User: Which surface of the target does this antibody Fv cover?

Target: MAPTRTVTAHPQAVIVMPELRGMYWTDAEPALRTLGWTGVLSKAPDLPNSPYRKNQIAAQIPAPGQVIAGDAVITLQFAN

Starting design: VH: EVQLVQSGAEVKKPGSSVKVSCKASGGNFNKNKLSWVRQAPGQGLEWMGAIMPEFVFTNYAQKFQGRVTITADESTSTAYMELSSLRSEDTAVYYCARGRLTSRYFDYWGQGTLVTVSS VL: NFMLTQPHSVSESPGKTVTISCTRSSGSITSGIVQWYQQRPGSAPTTVIYENSKRRSGVPDRFSGSIDSSSNSASLTISGLKTEDEADYYCQSLLDPGGTNVFGGGTKLTVL

Expert: The target is a PASTA domain-containing protein from Mycobacteriaceae, and the Fv covers a helical stretch, Thr26 to Leu35, along with nearby loops. Heavy Phe55 and Phe57 rest on the helical face, heavy Lys33 forms a salt bridge with target Asp27, and the light chain meets target Arg53. All structures and outcomes here are computed by a structural model, so they are plausible but unmeasured. Numbering is sequential along each chain.

User: Take the start as our template, the best design so far. Would leucine in place of light Gly99, a CDR-L3 residue with no steady target contact, raise or lower binding?

Expert: Lower it, the prediction says. The mutant has no reliable pose to explain why, though the loop may need glycine's small size or flexibility.

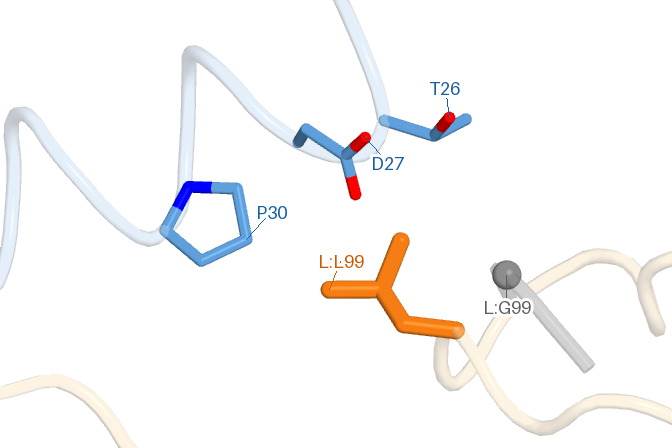
Leucine (new, orange) replaces light Gly99 (old, gray), with target Thr26, Asp27 and Pro30 in blue. The close-ups each come from a single predicted structure, whose polar contacts are dashed; the text counts only contacts that most of the models share.

User: Label the mutant with glycine in place of heavy Val56 and aspartate in place of light Pro97: gain, loss or neutral?

Expert: The valine, in CDR-H2, only grazes target Thr34, as the proline, in CDR-L3, does target Thr26. The prediction is a large gain, and both substitutions enter the template. The new residues remain peripheral, but heavy Phe57 now rests against target Thr34. Glycine may let its neighbor settle closer, although neither substitution can be credited alone.

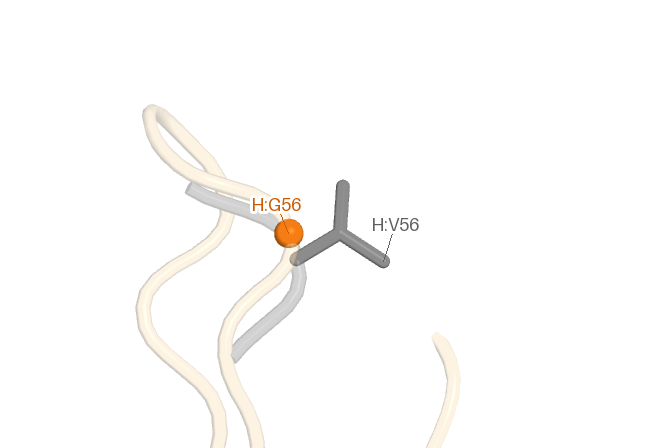
Glycine replaces heavy Val56, with no target residue near enough to draw.

User: With glutamate in place of heavy Phe55 and serine in place of light Gly98, would the complex be more or less stable?

Expert: The phenylalanine, in CDR-H2, sits against target Pro18, Ala31 and Leu35, while the glycine, in CDR-L3, brushes target Thr26 and Asp27. The complex is predicted to be far less stable, so the template stays. No dependable pose emerges. A charge on that hydrophobic patch is the likely problem, but serine may contribute.

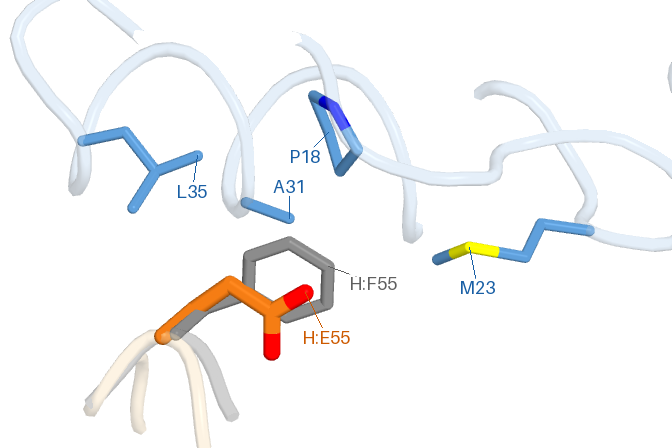
Glutamate replaces heavy Phe55, laid onto the template's pose beside target Pro18, Met23, Ala31 and Leu35.

User: Would tyrosine in place of heavy Leu101 help or hurt the interaction?

Expert: This CDR-H3 leucine lies against target Met23. The substitution is predicted to hurt and is dropped. Tyrosine touches the same methionine, so the contacts don't explain the decline; perhaps a larger, rigid ring fits less comfortably.

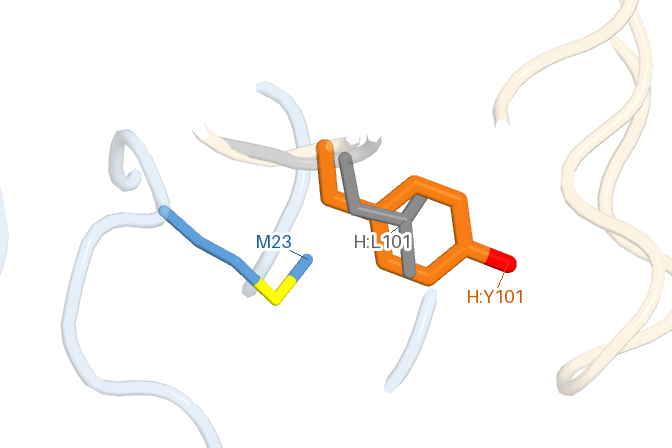
Tyrosine replaces heavy Leu101 beside target Met23.

User: With leucine in place of both heavy Phe55 and heavy Gly56, should we expect the binder to improve?

Expert: The ring covers target Pro18, Ala31 and Leu35, and the glycine just reaches target Thr34. No, expect a steep decline, and keep the template. The model cannot place this mutant with confidence. Leucine is hydrophobic but lacks the ring's broad face, and replacing glycine may restrict the loop; either could matter.

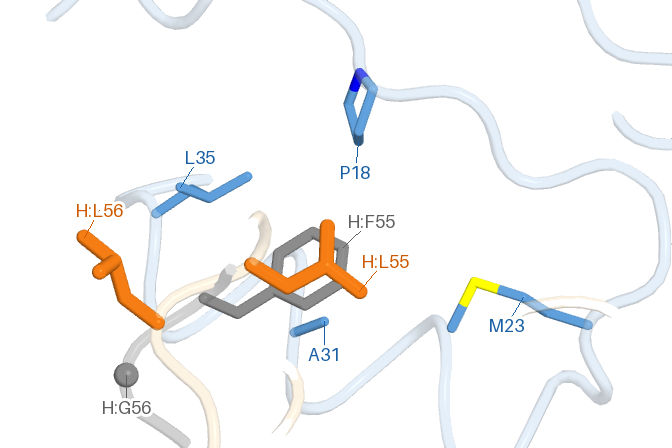
Leucines replace heavy Phe55 and Gly56, shown with target Pro18, Met23, Ala31 and Leu35.

User: Would tyrosine in place of heavy Phe57 raise or lower binding?

Expert: This CDR-H2 ring leans on target Pro30 and Thr34. The substitution raises predicted binding and joins the template. Tyrosine keeps the same partners, so the contacts offer no clear reason. Its hydroxyl may suit a partly exposed position while the ring preserves the packing.

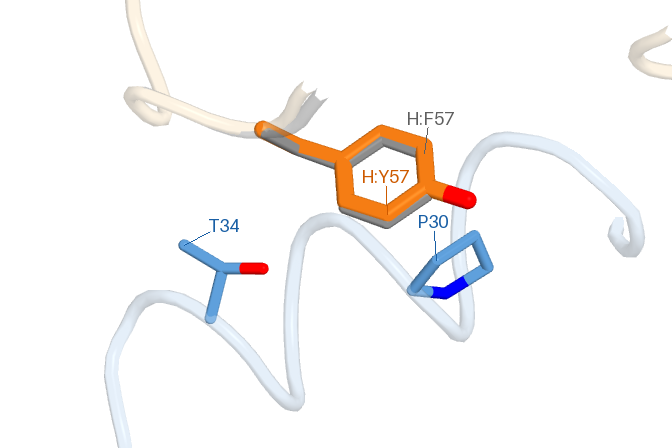
Tyrosine replaces heavy Phe57 beside target Pro30 and Thr34.

User: Gain, loss or neutral for leucine in place of heavy Met52 with tryptophan in place of light Glu51?

Expert: The methionine, in CDR-H2, rests on target Asp27, and the glutamate, in CDR-L2, lies along target Arg53 and forms a salt bridge with it. A large loss is predicted, so the template stands. Leucine only skims target Asp27 and Ala31, and heavy Phe55 picks up target Met23. Tryptophan still touches the arginine but cannot pair with its charge. That probably drives the loss, even though light Lys54 no longer holds a like charge nearby, but the pairing leaves the cause uncertain.

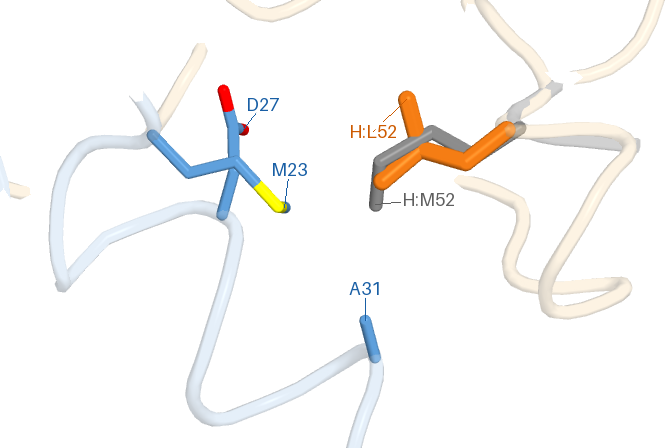
Leucine replaces heavy Met52 near target Met23, Asp27 and Ala31.

User: Would phenylalanine in place of heavy Tyr57 and glutamate in place of heavy Thr102 make the complex more or less stable?

Expert: The tyrosine contacts target Pro30 and Thr34. The threonine, in CDR-H3, sits against target Gly22 and makes a backbone hydrogen bond to target Gln56. The computed complex is much less stable, and neither substitution is kept. Phenylalanine loses target Thr34, while glutamate retains threonine's contacts. Undoing the earlier tyrosine gain likely explains part of the drop, and a long, charged side chain beside the target's loop may add to it.

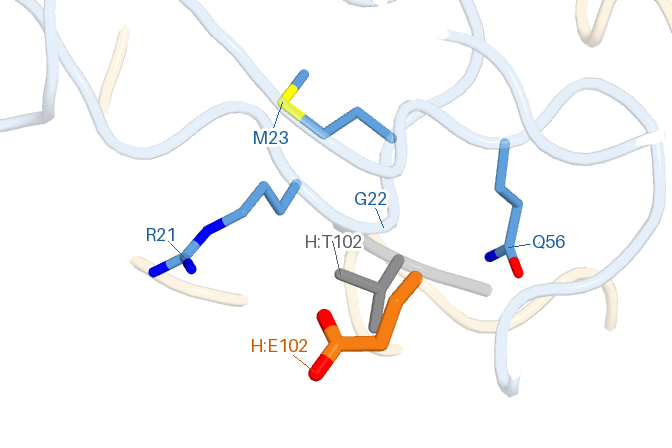
Glutamate replaces heavy Thr102 near target Arg21, Gly22, Met23 and Gln56.

User: Would histidine in place of heavy Phe55, with glycine in place of heavy Leu101, help or hurt?

Expert: The phenylalanine occupies the target patch of Pro18, Ala31 and Leu35, and the leucine covers target Met23. The pair is predicted to hurt badly and is set aside. There is no trustworthy pose, but histidine is more polar and glycine has no side chain, so both plausibly give up hydrophobic contact.

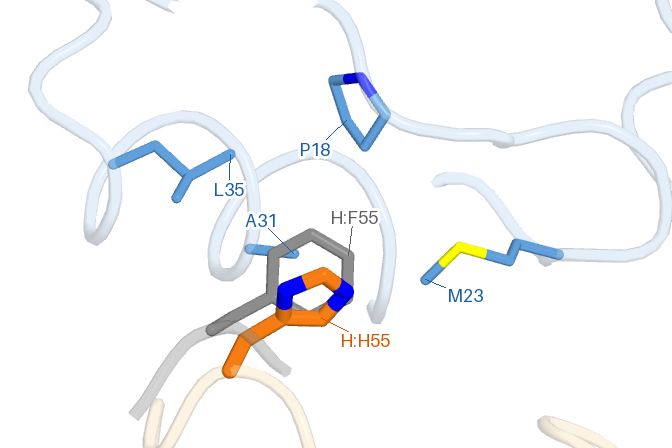
Histidine replaces heavy Phe55, shown with target Pro18, Met23, Ala31 and Leu35.

User: Should we expect improvement from tyrosine in place of both heavy Met52 and light Glu51?

Expert: In the template, the methionine meets target Asp27 and the glutamate pairs with target Arg53. No, expect a sharp decline; the template is unchanged. Heavy Tyr52 touches and hydrogen bonds to target Asp27, and heavy Phe55 reaches target Met23. Light Tyr51 lies against the arginine without a salt bridge. The added contacts apparently cannot make up for that lost charge pair, though bulk at heavy position 52 could also cost something.

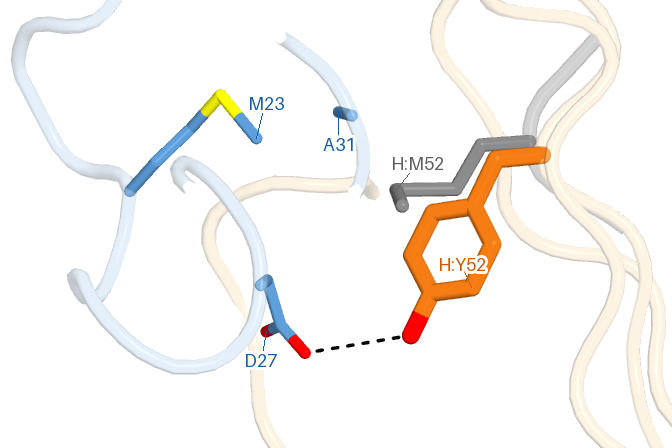
Tyrosine replaces heavy Met52 near target Met23, Asp27 and Ala31.

User: Would tyrosine in place of heavy Phe55, on its own, raise or lower binding?

Expert: The existing ring nestles against target Pro18, Ala31 and Leu35. Predicted binding is far lower, so phenylalanine stays. Tyrosine keeps target Ala31 and Leu35 but trades Pro18 for Thr34, which heavy Tyr57 no longer contacts. The patch seems unable to accommodate the hydroxyl without disturbing both rings.

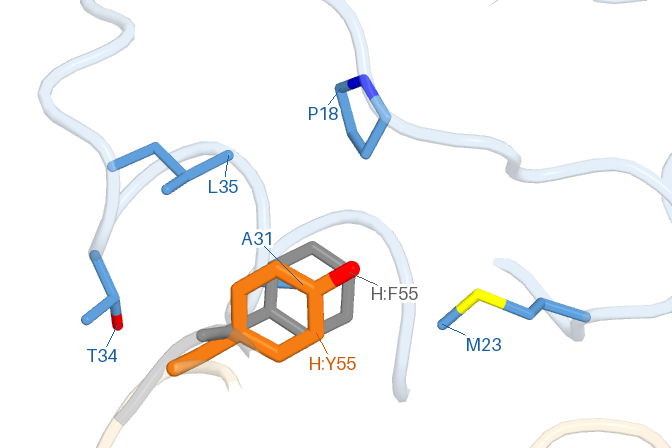
Tyrosine replaces heavy Phe55 among target Pro18, Met23, Ala31, Thr34 and Leu35.

User: How would you label phenylalanine in place of heavy Leu34: gain, loss or neutral?

Expert: This CDR-H1 leucine has no lasting contact with the target. The prediction is neutral, and the template keeps leucine. Phenylalanine makes no steady contact either, which probably explains why little changes.

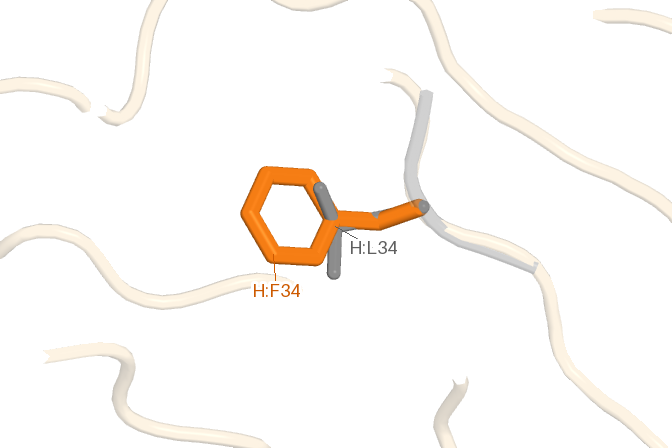
Phenylalanine replaces heavy Leu34, with no target residue close enough to show.

User: If leucine went in place of heavy Met52 and aspartate in place of light Ile33, would the complex be more or less stable?

Expert: The methionine touches target Asp27, and the isoleucine, in CDR-L1, leans on target Arg53. More stable, by the prediction, and both enter the template. Aspartate forms a salt bridge with the arginine. Leucine lightly brushes target Met23, Asp27 and Ala31, while heavy Phe55 gains target Met23 and heavy Tyr57 gains target Ala31. Heavy Arg104 loses a hydrogen bond to target Thr26. The same leucine fares poorly alongside light Trp51, which suggests that charge around the arginine makes the difference, though leucine's own effect remains unknown.

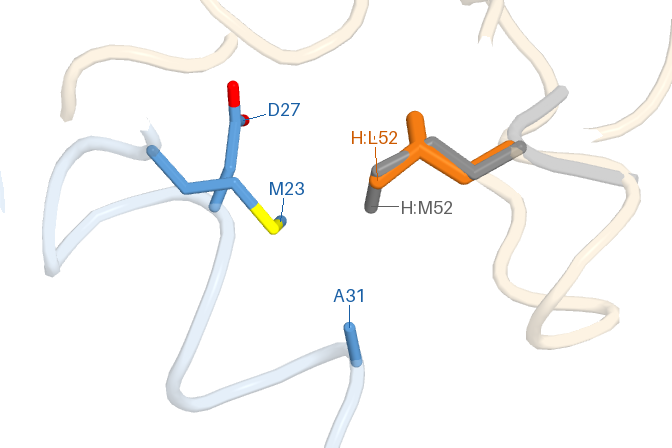
Leucine replaces heavy Met52, shown with target Met23, Asp27 and Ala31.

User: Would valine in place of both heavy Tyr57 and heavy Leu101 help or hurt?

Expert: The tyrosine now spans target Pro30, Ala31 and Thr34, and the leucine meets target Met23. The pair is expected to hurt greatly and is not carried forward. Heavy Val57 reaches only target Pro30. Heavy Val101 keeps target Met23, but heavy Phe55 loses it. Heavy Leu52 settles onto target Asp27 and light Asp97 gains a backbone hydrogen bond to target Thr26, apparently too little to offset the coverage lost with shorter side chains.

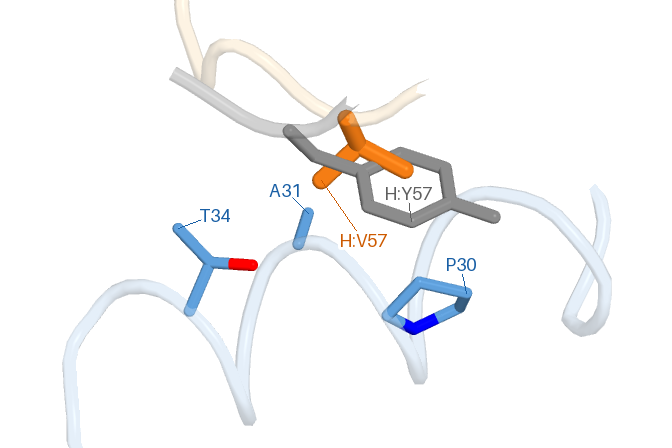
Valine replaces heavy Tyr57 near target Pro30, Ala31 and Thr34.

User: With serine in place of heavy Asn30 and phenylalanine in place of heavy Tyr57, should the binder improve?

Expert: The asparagine, in CDR-H1, has no steady target partner, while the tyrosine lies across target Pro30, Ala31 and Thr34. No, expect a decline, leaving the template as it is. Serine also finds no partner, and phenylalanine loses target Ala31. That fits the earlier preference for tyrosine, although serine's effect cannot be separated.

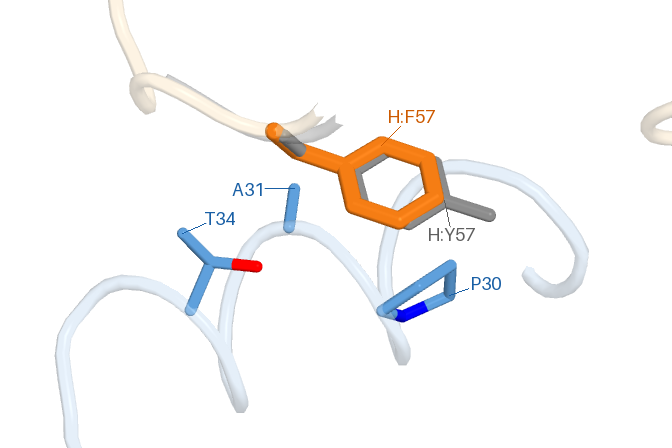
Phenylalanine replaces heavy Tyr57 beside target Pro30, Ala31 and Thr34.

User: Which design comes out best overall?

Expert: The current template, which is predicted to bind far better than the start and has a confidently modelled interface. It carries heavy Leu52, Gly56 and Tyr57, with light Asp33 and Asp97.

Final design: VH: EVQLVQSGAEVKKPGSSVKVSCKASGGNFNKNKLSWVRQAPGQGLEWMGAILPEFGYTNYAQKFQGRVTITADESTSTAYMELSSLRSEDTAVYYCARGRLTSRYFDYWGQGTLVTVSS VL: NFMLTQPHSVSESPGKTVTISCTRSSGSITSGDVQWYQQRPGSAPTTVIYENSKRRSGVPDRFSGSIDSSSNSASLTISGLKTEDEADYYCQSLLDDGGTNVFGGGTKLTVL

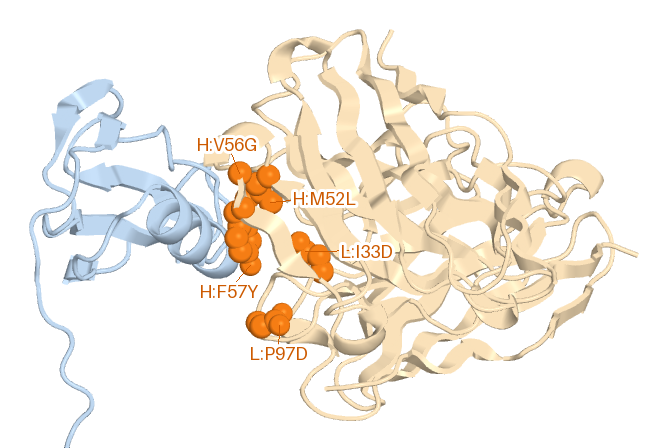
The final complex shows the target in pale blue, the binder in pale orange and the side chains that differ from the start as orange spheres.

User: What does this target want from a binder?

Expert: The predictions favor aromatic rings on its helical face: phenylalanine at heavy 55 against target Pro18, Met23, Ala31 and Leu35, and tyrosine at heavy 57 across target Pro30, Ala31 and Thr34, possibly helped by glycine between them. Along the neighboring loop, the favored design keeps heavy Leu101 on target Met23, heavy Thr102 by target Gly22 and Gln56, and heavy Arg104 on target Tyr24.

They also favor opposite charges, with light Asp33 and Glu51 around target Arg53. Heavy Lys33 pairs with target Asp27, though no mutant tests it or heavy Arg104. They argue against polar groups at heavy 55, tyrosine at heavy 101 and leucine at light 99. From paired substitutions, and so less certainly, they also discourage shrinking the side chains at heavy 55, 57 or 101, or trading the charge of light Glu51 for an aromatic ring.